Student: The target is a cyclic nucleotide-binding domain-containing protein from Chryseobacterium: MVIHQKILESAGAISKNYLASENIFTEGESAQYYFQIVSGSVKMNNYDESGKEYIQNRLEAGECLGESFLFIDHQYPMNAVAINSCEVLSLKKSLFISLLQQNPKMCFEINKNLSKKLHFK

The starting design is an 80-residue minibinder: SLEDELIALIKQMFTLTLEAKEEGVSREEFERRFNALFDEYIRKLREYLGEGYEVEAQIEFMKMMRQFLFNFHDEADDNN

Backbone model:
């Protein structure tokens, strides 16, 4: 688990439940929230012009979603879609940044998570 | 692995931060040592991974973390 749920909730995170096939975020939306999976599985995908699905990644409970785009102020280049019934925590970007500012160890945990997601050439 | 090397540099930066605070290392000396590790991390990241949104996100997060850790050191020095 990247950040303990109690810590996120204390910082103002809100839990939301998603049914299978519901989007947590959609390609083209502005990244305004930190998301972390409490339960269930999420896929990151795109569709081509013919509607064919391309799955880029699958994520499980304890993992975070799309956080890279918070740091570079970029629109999501893909969808995050619930594979099954999911509970997901969301925390406003400003509150997430404030949480990190007060917690050096937590910055370390986010750094490790980002490093694990890097693509090697 | 490159992942292990990057994580080791991150750990060294955090260990340095804690030790500098405990030992009362001057701000200038702490920042100098930290920035040496930071610059090595960035060089490795760009050398092996090139460009892309994940790389830029990591760099921006590293810059933000540096700012937070330097402020953390200042709080220890301002214990008046």
């Amino acid at each position: 688990m990247v950040i303990h749920q109690k810590i996120l909730e204390s910082a103002g995170a809100i839990s939301k439940n998603y049914l299978a096939s519901e989007n947590i975020f959609t390609e083209g939306e502005s990244a305004q929230y930190y998301f972390q999976i409490v339960s269930g599985s999420v896929k990151m995908n795109n569709y081509d012009e013919s509607g064919k699905e391309y799955i880029q990644n699958r994520l499980e409970a304890g993992e975070c979603l799309g956080e890279s785009f918070l740091f570079i102020d970029h629109q999501y280049p893909m969808n995050a879609v619930a594979i099954n019934s999911c509970e997901v925590l969301s925390l406003k970007k400003s509150l997430f940044i404030s949480l990190l500012q007060q917690n050096p160890k937590m910055c370390f945990e986010i750094n490790k998570n980002l490093s694990k997601k890097l693509h090697f050439k | 692995s490159l992942e292990d090397e990057l994580i080791a540099l991150i750990k060294q930066m955090f260990t340095l931060t804690l030790e500098a605070k405990e030992e009362g290392v001057s701000r200038e000396e702490f920042e100098r040592r930290f920035n040496a590790l930071f610059d090595e991390y960035i060089r490795k990241l760009r050398e092996y991974l090139g460009e892309g949104y994940e790389v830029e996100a990591q760099i921006e997060f590293m810059k933000m973390m540096r700012q937070f850790l330097f402020n953390f050191h200042d709080e220890a020095d301002d214990n008046n």

Where do they meet?

Tutor: Binder helix 3 lies against target F71, I72 and the helical stretch from I97 to S115. Helix 1 covers target F108, and helix 2 reaches target L118 and F120. All structures and binding outcomes here are computed, not measured. Each round makes replacements in the parent, the best design so far.

Student: What do E56->N, M62->Y and F68->T do?

Tutor: They are expected to reduce affinity sharply, and no reliable binding arrangement emerges. In the parent, binder F68 rests against target L100, Q101 and C107. Threonine may be too small for that patch, though the other replacements could contribute.

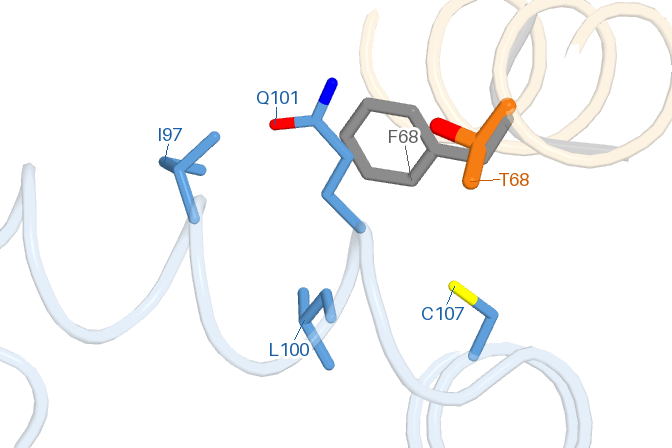
F68->T overlaid on the parent's pose near target I97, L100, Q101 and C107, with the old side chain gray, the new orange and the target blue. In every panel, a dashed line is a polar contact in that particular model; a bond that most other predictions lack is treated as absent in the text.

Student: And E3->P with I7->D?

Tutor: This pair is expected to enhance affinity and is carried forward. Binder loop position 3 trades target K116 for H119. On helix 1, D7 only grazes target K112, where isoleucine packed, but its negative charge may suit that lysine.

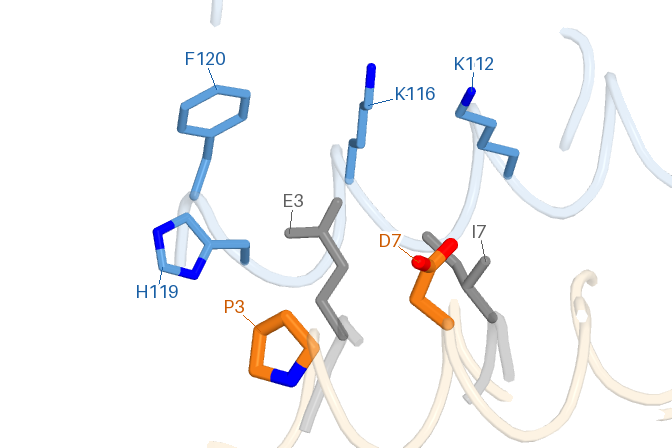
E3->P and I7->D with target K112, K116, H119 and F120.

Student: What about F34->Y, L49->F and Y53->S?

Tutor: Enhanced affinity is expected, making this the new parent. On helix 2, position 49 extends its reach from target L118 to H119 and F120 as well, plausibly thanks to the broader ring. Binder Y34 and S53 make only marginal contact.

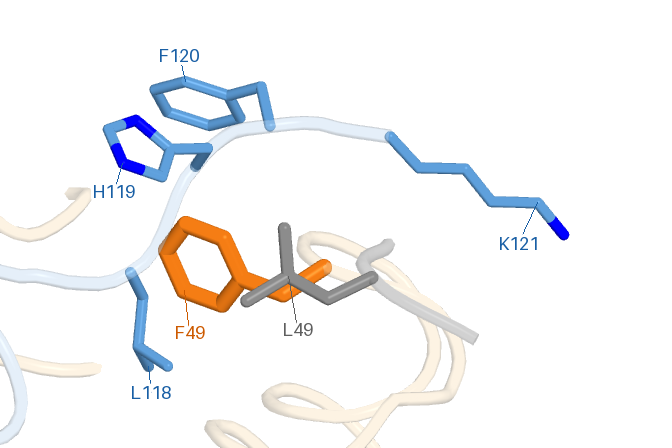
L49->F with target L118, H119, F120 and K121.

Student: How do V25->T, Q58->R and Q67->E fare?

Tutor: They are expected to reduce affinity greatly. Binder Q58, on helix 3, hydrogen-bonds to target N111 and S115; arginine bonds to the target's L114 backbone instead. The other two positions have no lasting target contact, so the lost bonds are the likeliest cause.

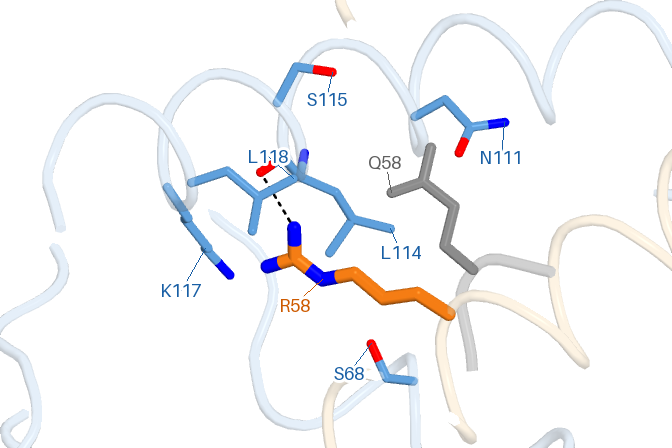
Q58->R with target N111, L114 and S115.

Student: Suppose Q58->R comes with F14->M and E22->K?

Tutor: A large reduction in affinity is again expected. The binder shifts, and its R58 lies against target L118 without glutamine's hydrogen bonds. Binder position 14 keeps target F108 but loses K105.

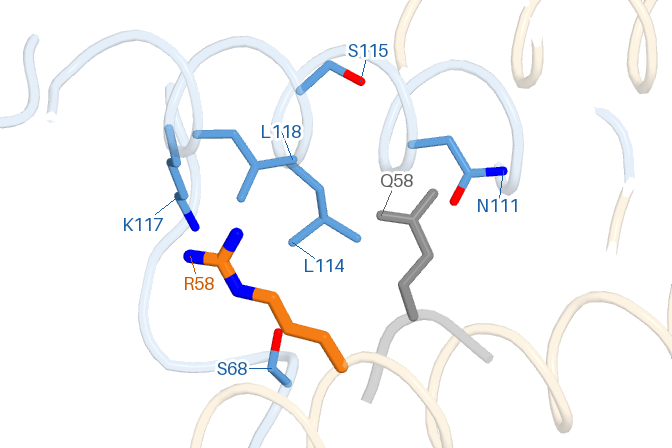
Q58->R with target N111, S115 and L118.

Student: What follows from Q58->W, F61->T and F68->Y?

Tutor: These are expected to reduce affinity severely, and the binder cannot be placed with confidence. The parent's F61 nestles among target F71, L100, I110 and L114. Shrinking it while removing glutamine's bonds probably undermines the center of the interface.

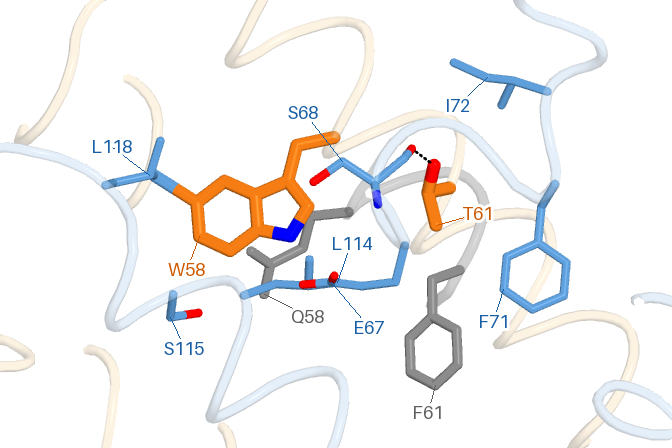
Q58->W and F61->T with target F71, L114, S115 and L118.

Student: And Y48->M, A57->I and F72->R?

Tutor: Reduced affinity is expected. Binder position 48 still touches target F120 but loses a backbone hydrogen bond to K121. Binder I57 adds target F69 and R72 retains target P104, while binder F61 loses target L100. No single cause stands out.

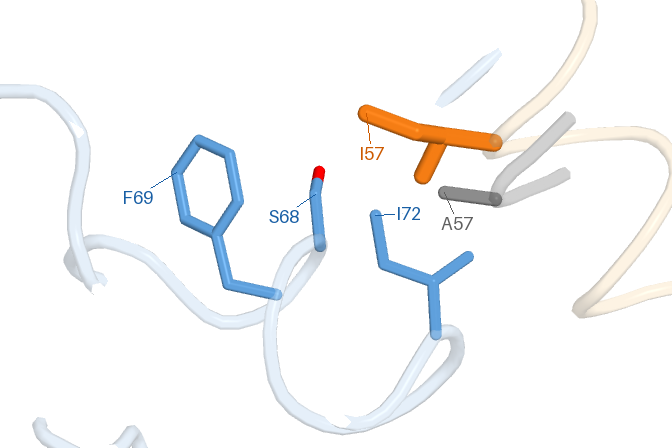
A57->I with target S68, F69 and I72.

Student: What about M13->W, F14->M and M64->S?

Tutor: Together they are expected to enhance affinity, and all enter the parent. On helix 1, W13 packs against target F108, which methionine only brushed, so added aromatic contact may help. Binder M14 keeps target K105 and F108, while binder S64 keeps target F71 but loses I97. Binder D7 now forms a salt bridge with target K112.

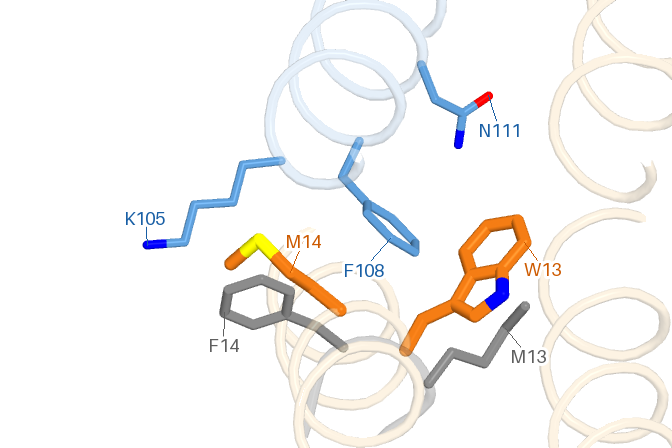
M13->W and F14->M with target K105, F108 and N111.

Student: How about L2->E, V55->L and S64->N?

Tutor: This round is expected to reduce affinity steeply. Binder L2 lies along target K112, S115 and K116, whereas glutamate merely grazes target H119, and the D7 salt bridge disappears. Leucine may hold the binder's N-terminus in place. Positions 55 and 64 keep their partners.

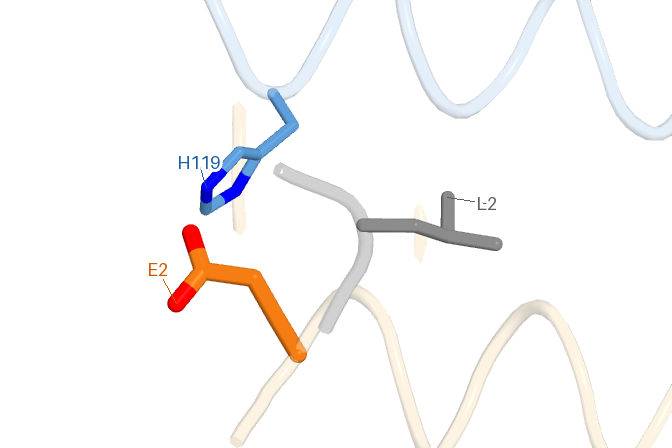
L2->E near target H119, with the parent overlaid on the new pose.

Student: What do M14->I, Q58->E and S64->D give?

Tutor: They are expected to reduce affinity. Binder E58 still bonds to target S115 but not N111, perhaps because glutamate lacks glutamine's hydrogen-donating amide. Binder I14 also loses target K105.

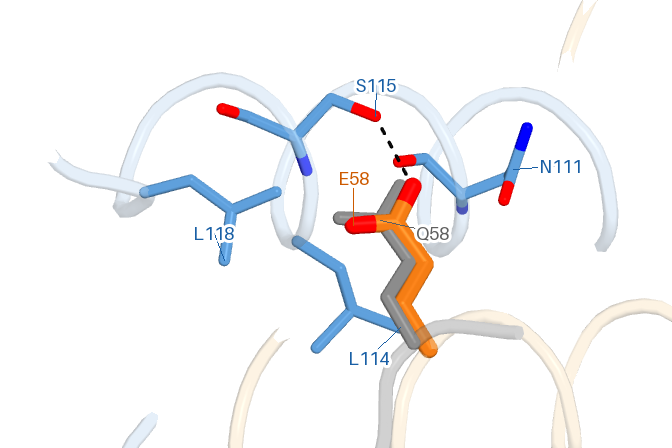
Q58->E with target N111, L114, S115 and L118.

Student: And Q58->L with M65->I?

Tutor: The expectation is reduced affinity. Leucine touches target L114 and S115, but its side chain cannot hydrogen-bond. Further along helix 3, M65 spans target C107, F108 and N111, while the branched isoleucine reaches only C107.

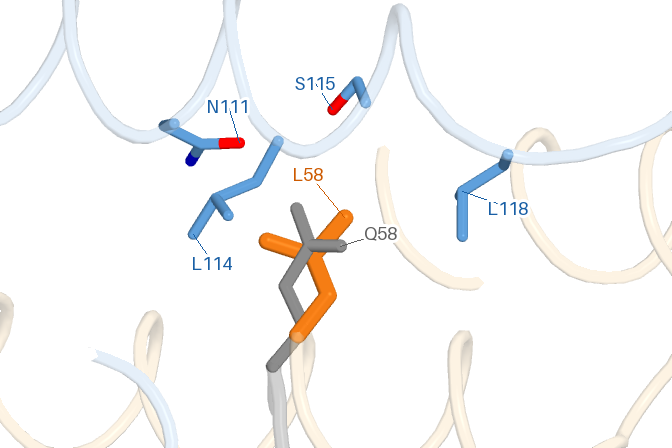
Q58->L with target N111, L114, S115 and L118.

Student: What about Y41->H and Q58->F?

Tutor: The pair is expected to reduce affinity greatly. Binder F58 packs from target N111 to L118, yet both replaced positions lose their hydrogen bonds to target S115. Extra packing apparently cannot substitute for them.

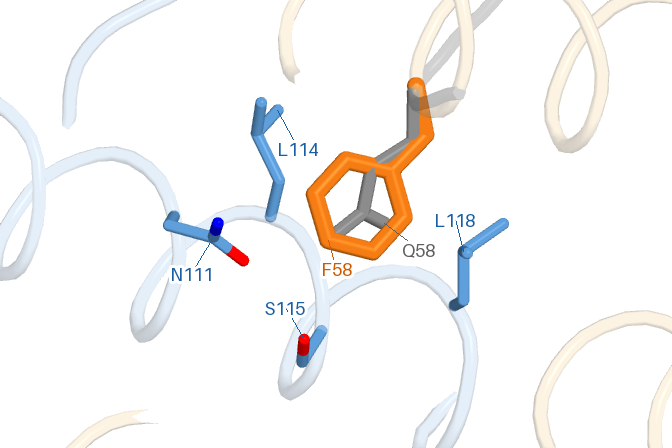
Q58->F with target N111, L114, S115 and L118.

Student: How do Y48->V and V55->M fare?

Tutor: Much reduced affinity is expected. Binder Y48 rests on target F120, which valine seems too short to reach. Binder M55 keeps target L118, but binder L2 and P3 lose some of their contacts.

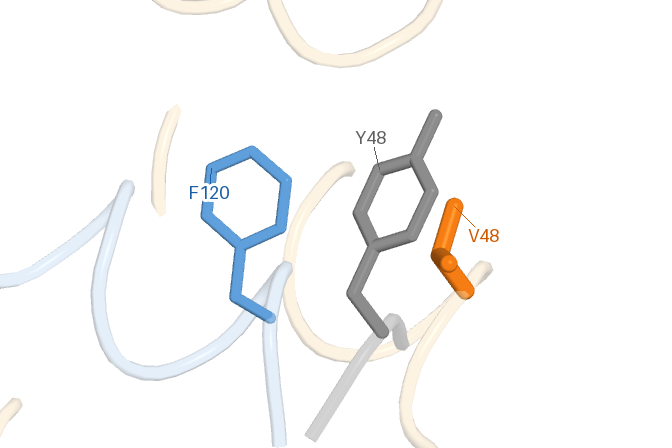
Y48->V with target F120.

Student: And L2->V, V55->N and E60->V?

Tutor: They are expected to reduce affinity sharply, leaving no dependable model of the complex. In the parent, L2 meets target K112, S115 and K116, V55 meets target L118, and E60 meets target I72. Poorer nonpolar packing is one possible explanation.

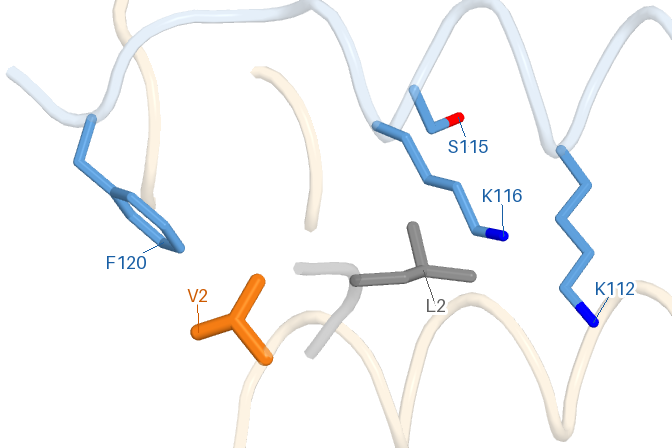
L2->V overlaid on the parent's pose near target K112, S115, K116 and F120.

Student: What comes of Y41->E, Q58->H and L69->V?

Tutor: A steep reduction in affinity is expected. Binder E41 bonds to target N111 and S115, but binder H58 bonds only to N111. Binder V69 largely gives up leucine's packing against target P104 and F108, which may add to the cost.

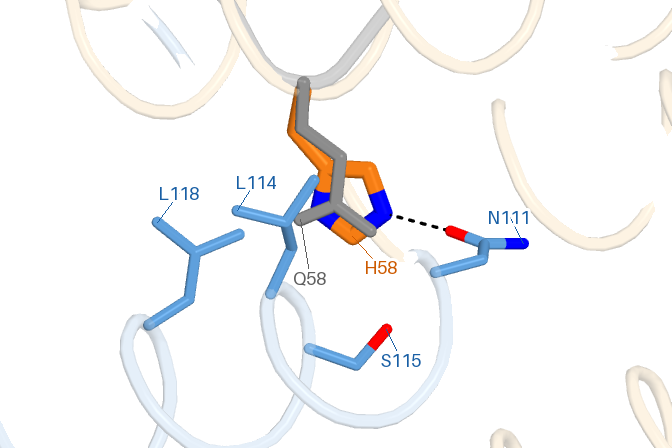
Q58->H with target N111, L114, S115 and L118.

Student: How about L18->A, E60->K and F68->I?

Tutor: These are expected to reduce affinity by a wide margin. Binder I68 keeps target L100 and Q101 but loses F71 and I97, and binder A18 withdraws from target P104. Both smaller side chains probably leave nonpolar surface uncovered. Binder K60 still meets target I72.

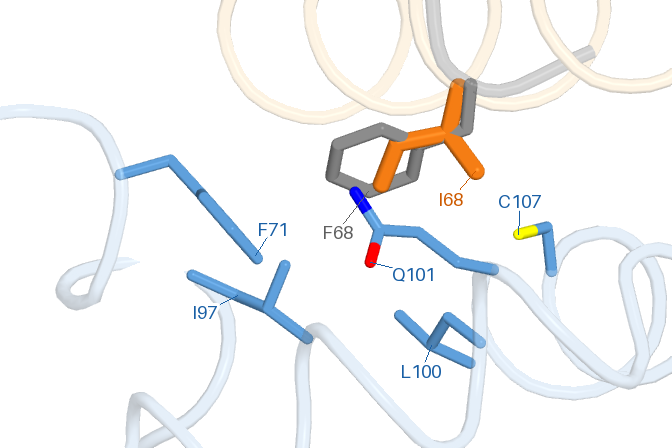
F68->I with target F71, I97, L100 and Q101.

Student: And F49->M with V55->I?

Tutor: Affinity is expected to stay about level, so the parent stands. Binder M49 keeps target L118 and H119 but loses F120, and binder I55 stays on L118. A new salt bridge from binder E54 to target K121 may compensate.

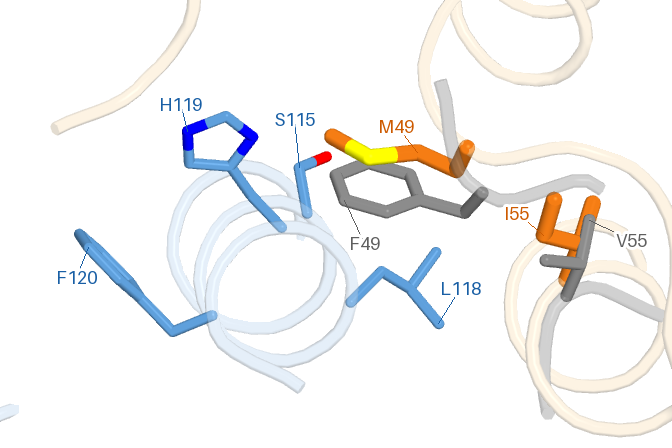
F49->M and V55->I with target S115, L118, H119 and F120.

Student: Which design is best overall?

Tutor: The one carrying E3->P, I7->D, M13->W, F14->M, F34->Y, L49->F, Y53->S and M64->S. Together these are expected to enhance affinity greatly over the start, with a confidently predicted interface: SLPDELDALIKQWMTLTLEAKEEGVSREEFERRYNALFDEYIRKLREYFGEGSEVEAQIEFMKSMRQFLFNFHDEADDNN

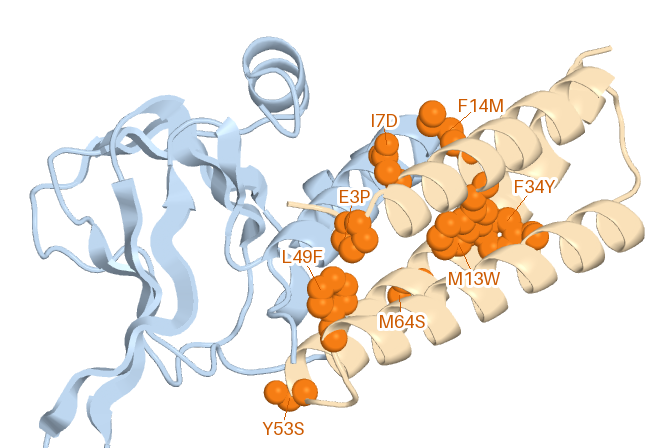
The final complex, target pale blue and binder pale orange, with side chains that differ from the start as orange spheres.

Student: So what does this target want from a binder?

Tutor: Replacements always come in groups here, so individual preferences are inferences. The predictions favor a polar center, with binder Q58 bonding to both target N111 and S115, and binder Y41 to S115.

Around it they favor large nonpolar side chains: binder F61 and F68 against target F71 and L100, and binder W13, M65 and L69 around target F108. Binder Y48 and F49 cover the target's L118 to F120 loop, where methionine also seems tolerated at binder position 49. Near target K112, they favor binder L2 and an acidic D7.

They argue against replacing binder Q58, whether with a charged, aliphatic or aromatic residue, and against shrinking binder positions 2, 48, 61 or 68.